# Side-chain replacements in a minibinder for a bacterial S-adenosyl-L-methionine methyltransferase

Target methyltransferase: MTRLDSAIRRLTAQRDLLDWASRLVAPTGFVLELGLGNGRTYDHLRNRLPGREIYVFERRPAAHPSCMPPDGYLLVGDMFETLPSFISAKGAHRCSLVHADIGTGDEALNREVALRLSPLLDGLLQPGGLLLADRAFALPHCADITAETGIPEGRYYVYRRTDEAGSPRVSDEEPASRLSL

Starting binder: MEEYEGLTLGEFLDKFLEEFKKLSTSQQREVLRRIMESRGVSPEEVEKLLDMLKSPDLFYEEFKEEMLAAEGESEEDKELFYRVYMQVKRES

Predicted starting complex, target first:
């Protein structure tokens, strides 16, 4: 297998994954792109989800000019700061789709980033929400549904939130005597 | 051909891009189509890949980035790019 063959397979899998997710994303909830790169996957995603608002998170935007998000939808900065700010402003568990393309050539750093990012992803995803990722995450409230996509194993990870995040909590059981049932 | 001898993949792809940009948009699409079909991608899949990008330039940049990140052989890829470019150029 040549480098060209590998590139074709990766681009094909990426396109198929985004298309699959676009057919299944809930009609309500936010859509997030974590990592912009040259803007290709963002541009593909907005074309598949016309009229849908997509918030893009990027530390150093350098996308092709035709693939740049509109003002107000590009959050520039360290995502460990901008994602908590997004949650604070928009509410927890409000995202129907998150696409994370955040890996680097440094696998030790990638592992550290994944550990730190996992609780933020848990805070972002709504019930039934989808995460499409270029690496594995520790998501105890999600199922790994990568096999449902038909995408070749080992390239991408796909998670669906399976609990009822945002449902009444123990604090919503402040009439605790009523809820000690 | 001798101007490409001894180049790294990155150097080759940068020099090739200079010639690729001289082609018309339709020629650029034809070069990319033939390269992918030569690797066994079905015509249907080729059209889907070509259609997801705004322009052949953006598509070429994606191939370049993914090829540089990949592991494996690259000399066959260079020969293919050159051969297809020359074919398309001669037919115009």
């Amino acid at each position: 297998m040549t480098r060209l063959d590998s590139a074709i397979r990766r681009l094909t899998a990426q396109r198929d994954l985004l298309d699959w997710a676009s057919r299944l994303v809930a009609p309500t909830g936010f859509v997030l792109e974590l990592g912009l790169g040259n803007g290709r996957t963002y541009d593909h995603l907005r074309n598949r989800l016309p009229g849908r608002e997509i918030y893009v998170f990027e530390r150093r935007p350098a996308a092709h000019p035709s693939c740049m998000p509109p003002d107000g939808y590009l959050l520039v900065g360290d995502m460990f700061e901008t994602l908590p700010s997004f949650i604070s402003a928009k509410g927890a568990h409000r995202c129907s789709l998150v696409h994370a393309d955040i890996g680097t050539g440094d696998e030790a750093l990638n592992r550290e980033v994944a550990l730190r990012l996992s609780p933020l992803l848990d805070g972002l995803l709504q019930p039934g929400g989808l995460l499409l990722a270029d690496r594995a995450f520790a998501l105890p409230h999600c199922a790994d549904i990568t096999a449902e996509t038909g995408i070749p194993e080992g390239r991408y990870y796909v998670y669906r939130r399976t609990d009822e995040a945002g449902s009444p909590r123990v604090s919503d059981e402040e009439p605790a005597s009523r809820l000690s049932l | 051909m001798e101007e490409y001898e001894g180049l790294t993949l990155g150097e080759f792809l940068d020099k090739f891009l200079e010639e690729f940009k001289k082609l018309s948009t339709s020629q650029q699409r034809e070069v990319l189509r033939r390269i992918m079909e030569s690797r066994g991608v079905s015509p249907e899949e080729v059209e889907k890949l070509l259609d997801m990008l705004k322009s052949p330039d953006l598509f070429y940049e994606e191939f370049k980035e993914e090829m540089l990140a990949a592991e494996g052989e690259s000399e066959e890829d260079k020969e293919l790019f050159y051969r297809v470019y020359m074919q398309v150029k001669r037919e115009s």

All structures and outcomes here were computed, and none was confirmed by experiment.

1. The starting binder served as the first reference and received p.Lys48His and p.Leu68Phe. Lys48, in helix 3, had rested against target Arg15, and the backbone of Leu68, in helix 4, had hydrogen-bonded to target Arg3. Predicted binding went sharply down. The mutant could not be placed reliably on the target, so no contacts explained the loss, and neither replacement could be singled out.

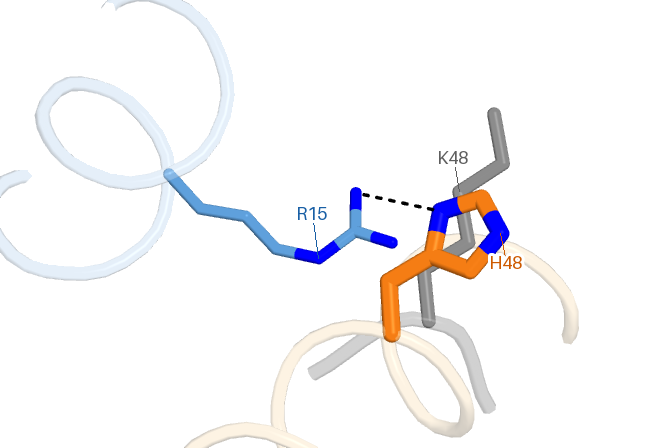
The p.Lys48His replacement beside target Arg15, with the old side chain gray, the new one orange and the target blue. These views use one predicted model apiece and draw its polar contacts as dashes; the text goes by what most predictions agree on, which may be fewer bonds.

2. Helix 4 received p.Phe63Met and p.Glu65Arg. Phe63 had packed against target Ile8 and Leu11, while Glu65 had only grazed target Asn38. The pair seemed to leave predicted affinity higher, and this mutant became the reference. Met63 lay against target Leu4, and Arg65 formed a salt bridge with target Asp101, despite the nearby positive charge of target Arg40. The new bridge, the flexibility of methionine or both may have helped.

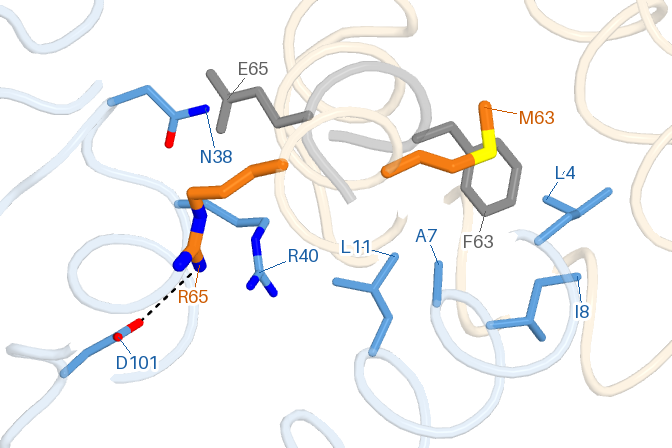
The p.Phe63Met and p.Glu65Arg replacements with target Leu4, Ile8, Leu11, Arg40 and Asp101.

3. This mutant combined p.Arg39Ser, p.Lys54Arg, p.Leu58Val and p.Asp77Gly. Arg39 and Lys54 had formed salt bridges with target Asp5 and Asp43, respectively, and Leu58 had touched target Asn38 and His64. Asp77 had hydrogen-bonded to target Thr2 and the backbone of target Arg3 and Leu4. With these replacements, modelled binding appeared greatly diminished. Val58 kept its partners, but both bridges disappeared and Gly77 made no lasting contact. These polar losses were a plausible cause, though their shares could not be separated.

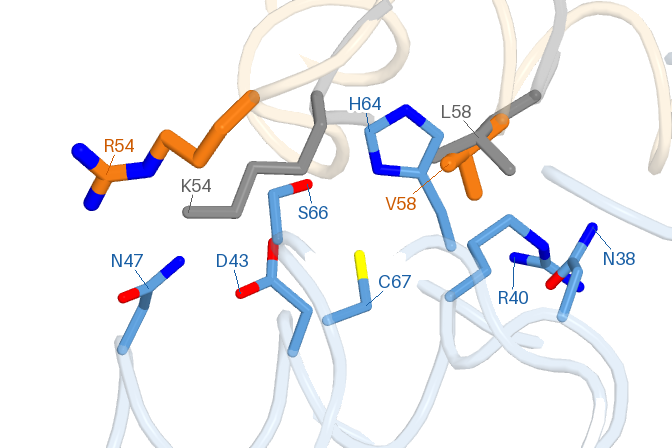
The p.Lys54Arg and p.Leu58Val replacements with target Asn38, Asp43, His64 and Ser66.

4. The replacement p.Leu53Ser altered a binder loop residue that had leaned on target Arg40. Computed binding went up, and the serine was carried forward. Ser53 still touched Arg40. Binder Glu61 and the Leu58 backbone gained hydrogen bonds to target Asn38, and binder Met52 reached target Thr41, although binder Glu62 lost its bonds to Asn38 and Arg40. The smaller side chain may have let its neighbours settle differently.

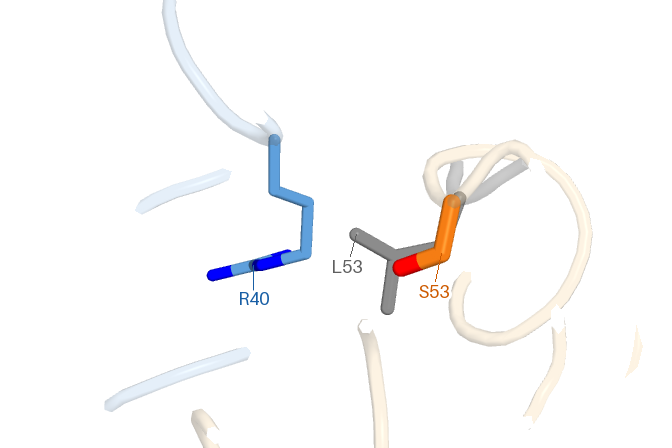
The p.Leu53Ser replacement beside target Arg40.

5. In helix 3, p.Glu45Lys reversed the charge of a residue that had formed a salt bridge with target Arg15. It seemed to leave expected affinity where it was, and the reference stood. Lys45 touched target Thr12, while binder Leu49 lost contact with target Leu11 and Thr12. The bridge perhaps offered little net benefit, since the glutamate had also sat near the negative target Asp16.

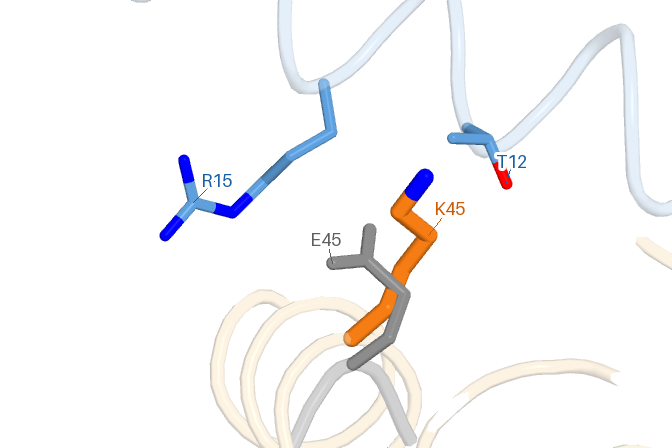
The p.Glu45Lys replacement with target Thr12 and Arg15.

6. The replacement p.Glu73Gln fell in a binder loop, where the main chain of Glu73 had hydrogen-bonded to that of target Arg3. In its presence, predicted binding appeared unaffected, and it was not kept. The bond persisted, presumably because it did not involve the side chain.

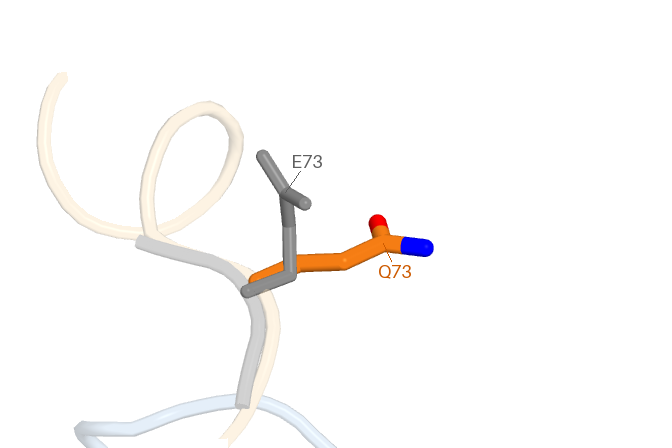
The p.Glu73Gln replacement on the binder.

7. Here p.Lys54Gln, p.Glu66Trp, p.Glu71Gln and p.Glu76Asn came together. Lys54 and Glu66 had paired with target Asp43 and Arg10, respectively, while Glu71 had brushed target Arg3 and Glu76 had touched target Thr2. Modelled binding fell far below that of the reference, and no dependable complex emerged. Removing the charges behind both bridges may have contributed, but no replacement was isolated.

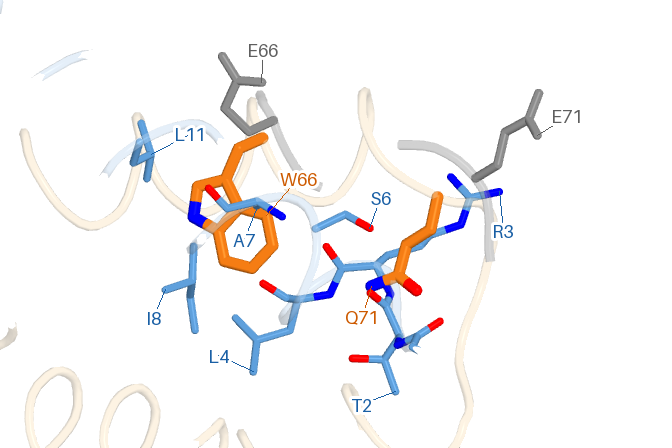
The p.Glu66Trp and p.Glu71Gln replacements, overlaid on the reference pose, with target Arg3, Ala7 and Leu11.

8. In helix 4, p.Phe59Ile replaced a ring that had rested on target Leu11. It seemed to leave predicted affinity much lower. The mutant's placement was uncertain, so its contacts could not be read. Isoleucine is also hydrophobic, but smaller and branched near the backbone, which suggested that the ring's shape mattered to the interface or to the binder's own fold.

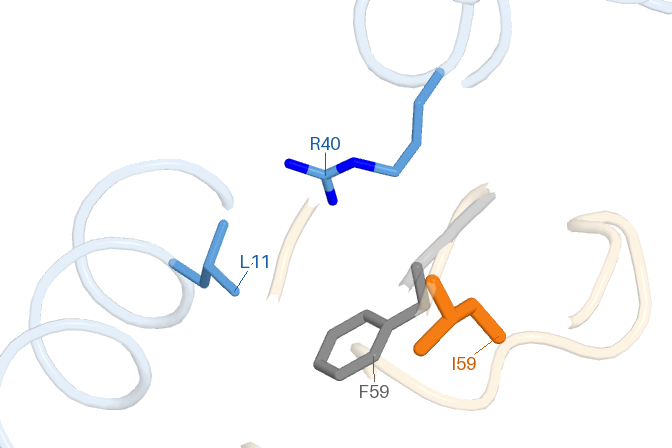
The p.Phe59Ile replacement, overlaid on the reference pose, with target Leu11 and Arg40.

9. This mutant carried p.Arg39Tyr, p.Lys54Trp, p.Met67Asp and p.Phe81Leu. Arg39 and Lys54 had bridged to target Asp5 and Asp43, while Met67 and Phe81 had covered target Leu4. With these replacements, computed binding appeared severely diminished. Tyr39 gained a hydrogen bond to target Thr2 and Leu81 still met Leu4, but both bridges were gone and Asp67 merely skimmed target Arg3. Lost charge pairing and poorer hydrophobic cover probably outweighed the gains.

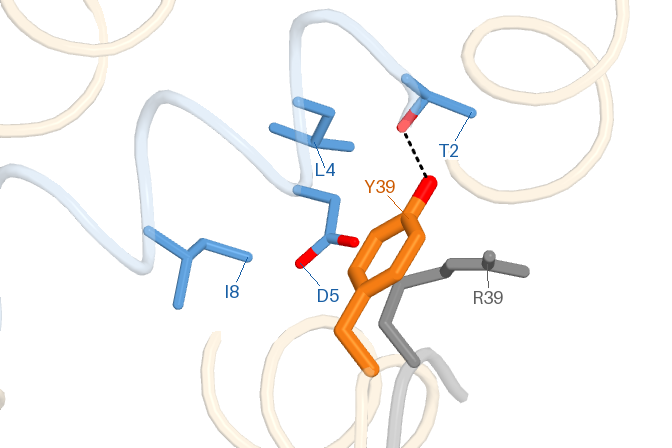
The p.Arg39Tyr replacement with target Thr2, Leu4, Asp5 and Ile8.

10. In helix 1, p.Leu9Phe enlarged a residue that had touched target Arg3. Predicted binding was flat, so the reference stayed. Phe9 met the same arginine, and the ring apparently offered little that leucine had not supplied.

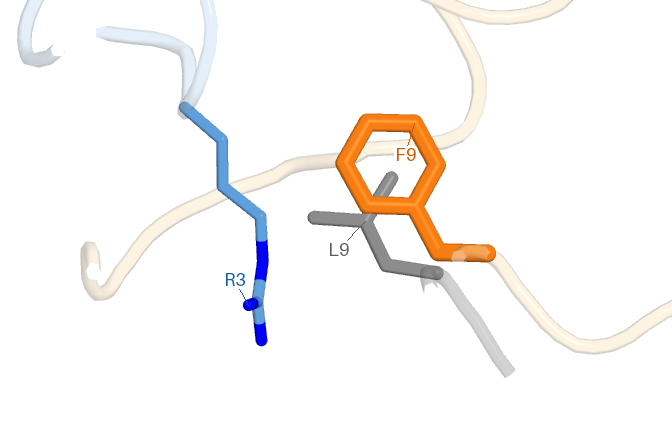
The p.Leu9Phe replacement beside target Arg3.

11. Helix 4 received p.Glu61Asp and p.Glu66Trp. Glu61 had hydrogen-bonded to target Asn38, and Glu66 had lain across target Ala7, Arg10 and Leu11, bridging to the arginine. The pair seemed to leave modelled affinity unchanged and was not retained. Asp61 scarcely reached Asn38, and Trp66 kept the packing without the bridge. This suggested that tryptophan alone did not account for the result of mutant 7.

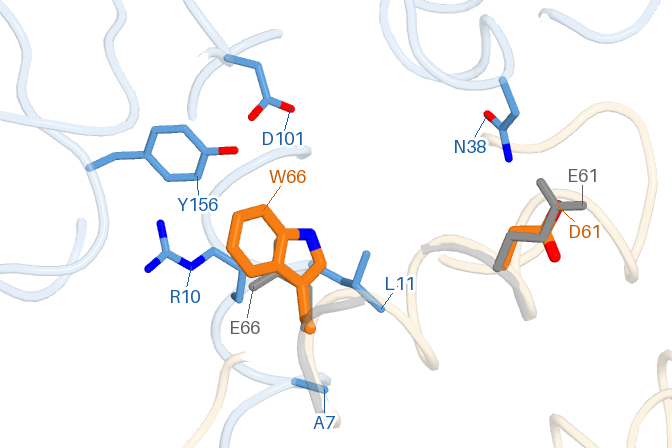
The p.Glu61Asp and p.Glu66Trp replacements with target Ala7, Arg10, Leu11 and Asn38.

12. This mutant paired p.Met63Tyr with p.Asp77Tyr. Met63 had touched target Leu4, and Asp77, in helix 5, had hydrogen-bonded to the start of the same target helix. With both tyrosines present, predicted binding appeared greatly diminished, and no trustworthy arrangement was found. Aspartate suits the exposed backbone amides at a helix start, so its removal was a plausible cause, though bulk at position 63 could also have contributed.

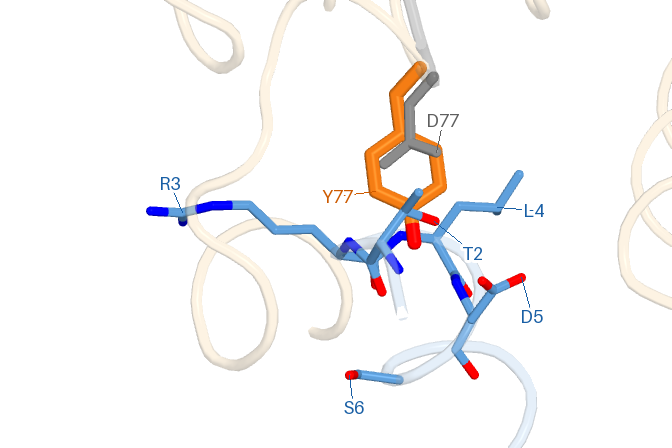
The p.Asp77Tyr replacement, overlaid on the reference pose, with target Thr2 through Ser6.

13. Here the replacements were p.Asp57Val, p.Glu62Ser, p.Met63Leu and p.Glu73Ser. Asp57 had lacked a stable target partner, Glu62 had touched target Arg40, Met63 had met target Leu4, and Glu73 had made the main-chain bond to target Arg3. Computed binding went up, and all four entered the reference. Ser62 hydrogen-bonded to Arg40, and Leu63 reached target Leu11 as well as Leu4. Contacts at positions 57 and 73 were unchanged, making Ser62 and Leu63 the likelier contributors, though neither was tested alone.

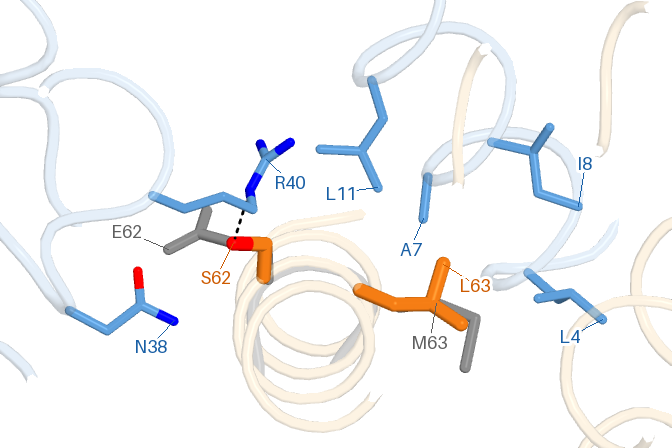
The p.Met63Leu and p.Glu62Ser replacements with target Leu4, Leu11 and Arg40.

14. Helix 4 received p.Leu58Asp and p.Ser62Asp. Leu58 had packed against target Asn38 and Arg40, and Ser62 had hydrogen-bonded to the latter. The pair seemed to leave expected affinity where it was, and the reference was kept. Asp62 bridged to Arg40 and hydrogen-bonded to Asn38, but binder helix 3 lost contacts with target Thr12, Arg15 and Thr41. Gains and losses may have cancelled.

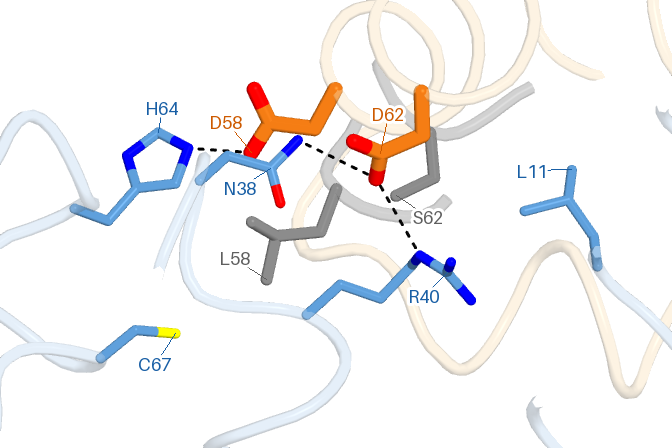
The p.Leu58Asp and p.Ser62Asp replacements with target Asn38, Arg40 and His64.

15. The replacement p.Lys48Leu removed the charge from a binder residue lying against target Arg15. In its presence, modelled binding appeared strongly diminished. Leu48 still touched Arg15, so the local contact did not explain the drop. Contacts with target Asn38, Thr41 and Ser66 were lost elsewhere, possibly reflecting a wider shift of the binder.

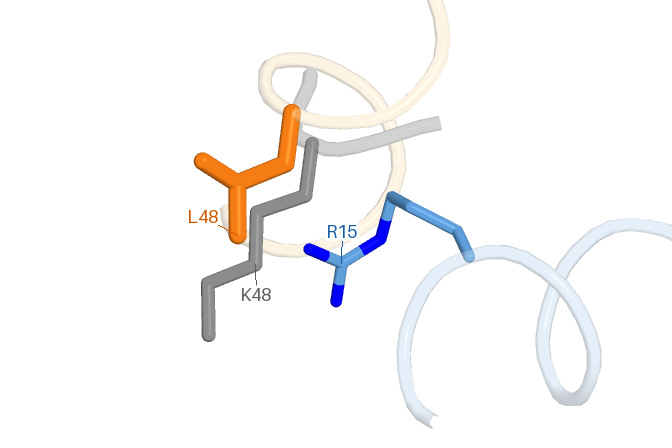
The p.Lys48Leu replacement beside target Arg15.

16. Helix 4 received p.Leu63Tyr and p.Met67Leu. Leu63 had touched target Leu4 and Leu11, and Met67 had touched target Leu4 and Ala7. Predicted binding went down against the reference. Tyr63 additionally reached target Ala7 and Ile8, and Leu67 kept its partners, but binder Asp77 lost its packing against target Thr2 and its bond to the target Arg3 backbone. The altered packing may have nudged that aspartate out of position.

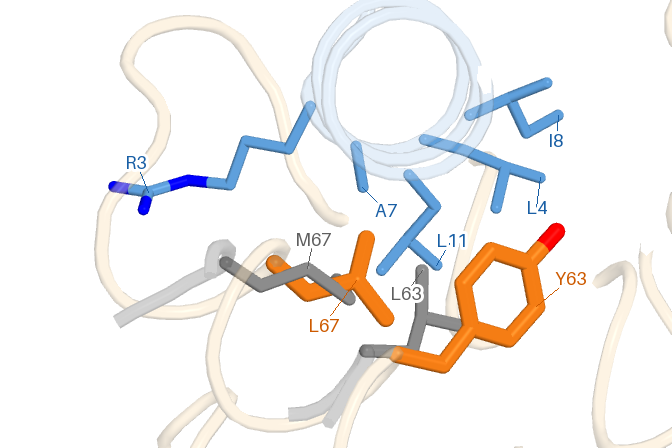
The p.Leu63Tyr and p.Met67Leu replacements with target Arg3, Leu4, Ala7, Ile8 and Leu11.

Mutant 13 was the best overall, with a confidently modelled interface and predicted binding far above that of the start. It carried p.Leu53Ser, p.Asp57Val, p.Glu62Ser, p.Phe63Leu, p.Glu65Arg and p.Glu73Ser.

Final binder: MEEYEGLTLGEFLDKFLEEFKKLSTSQQREVLRRIMESRGVSPEEVEKLLDMSKSPVLFYESLKREMLAAEGSSEEDKELFYRVYMQVKRES

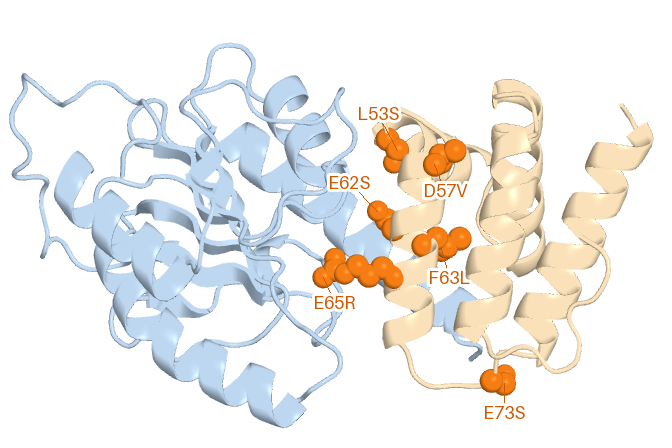
The whole final complex, with the target pale blue, the binder pale orange and side chains differing from the start as orange spheres.

The predictions favored a binder that covered target Leu4, Ala7, Ile8 and Leu11 with hydrophobic side chains, supplied by Ile35, Met36, Val41, Leu49, Phe59, Leu63, Met67 and Phe81. Phenylalanine was preferred to isoleucine at position 59, whereas methionine or leucine at 63 accompanied gains and tyrosine accompanied losses.

Around this core, they favored binder Asp77 at the start of the target helix, small serines at 53 and 62 beside target Arg40, and positive Arg39, Lys54 and Arg65 facing target Asp5, Asp43 and Asp101. Of these, only Ser53 was tested alone. Binder positions 9, 45, 61, 66 and 73 tolerated some change. The clearest replacements to avoid were p.Lys48Leu and p.Phe59Ile, each costly by itself, and every mutant that replaced Arg39, Lys54, Met67 or Asp77 was also predicted to bind more weakly.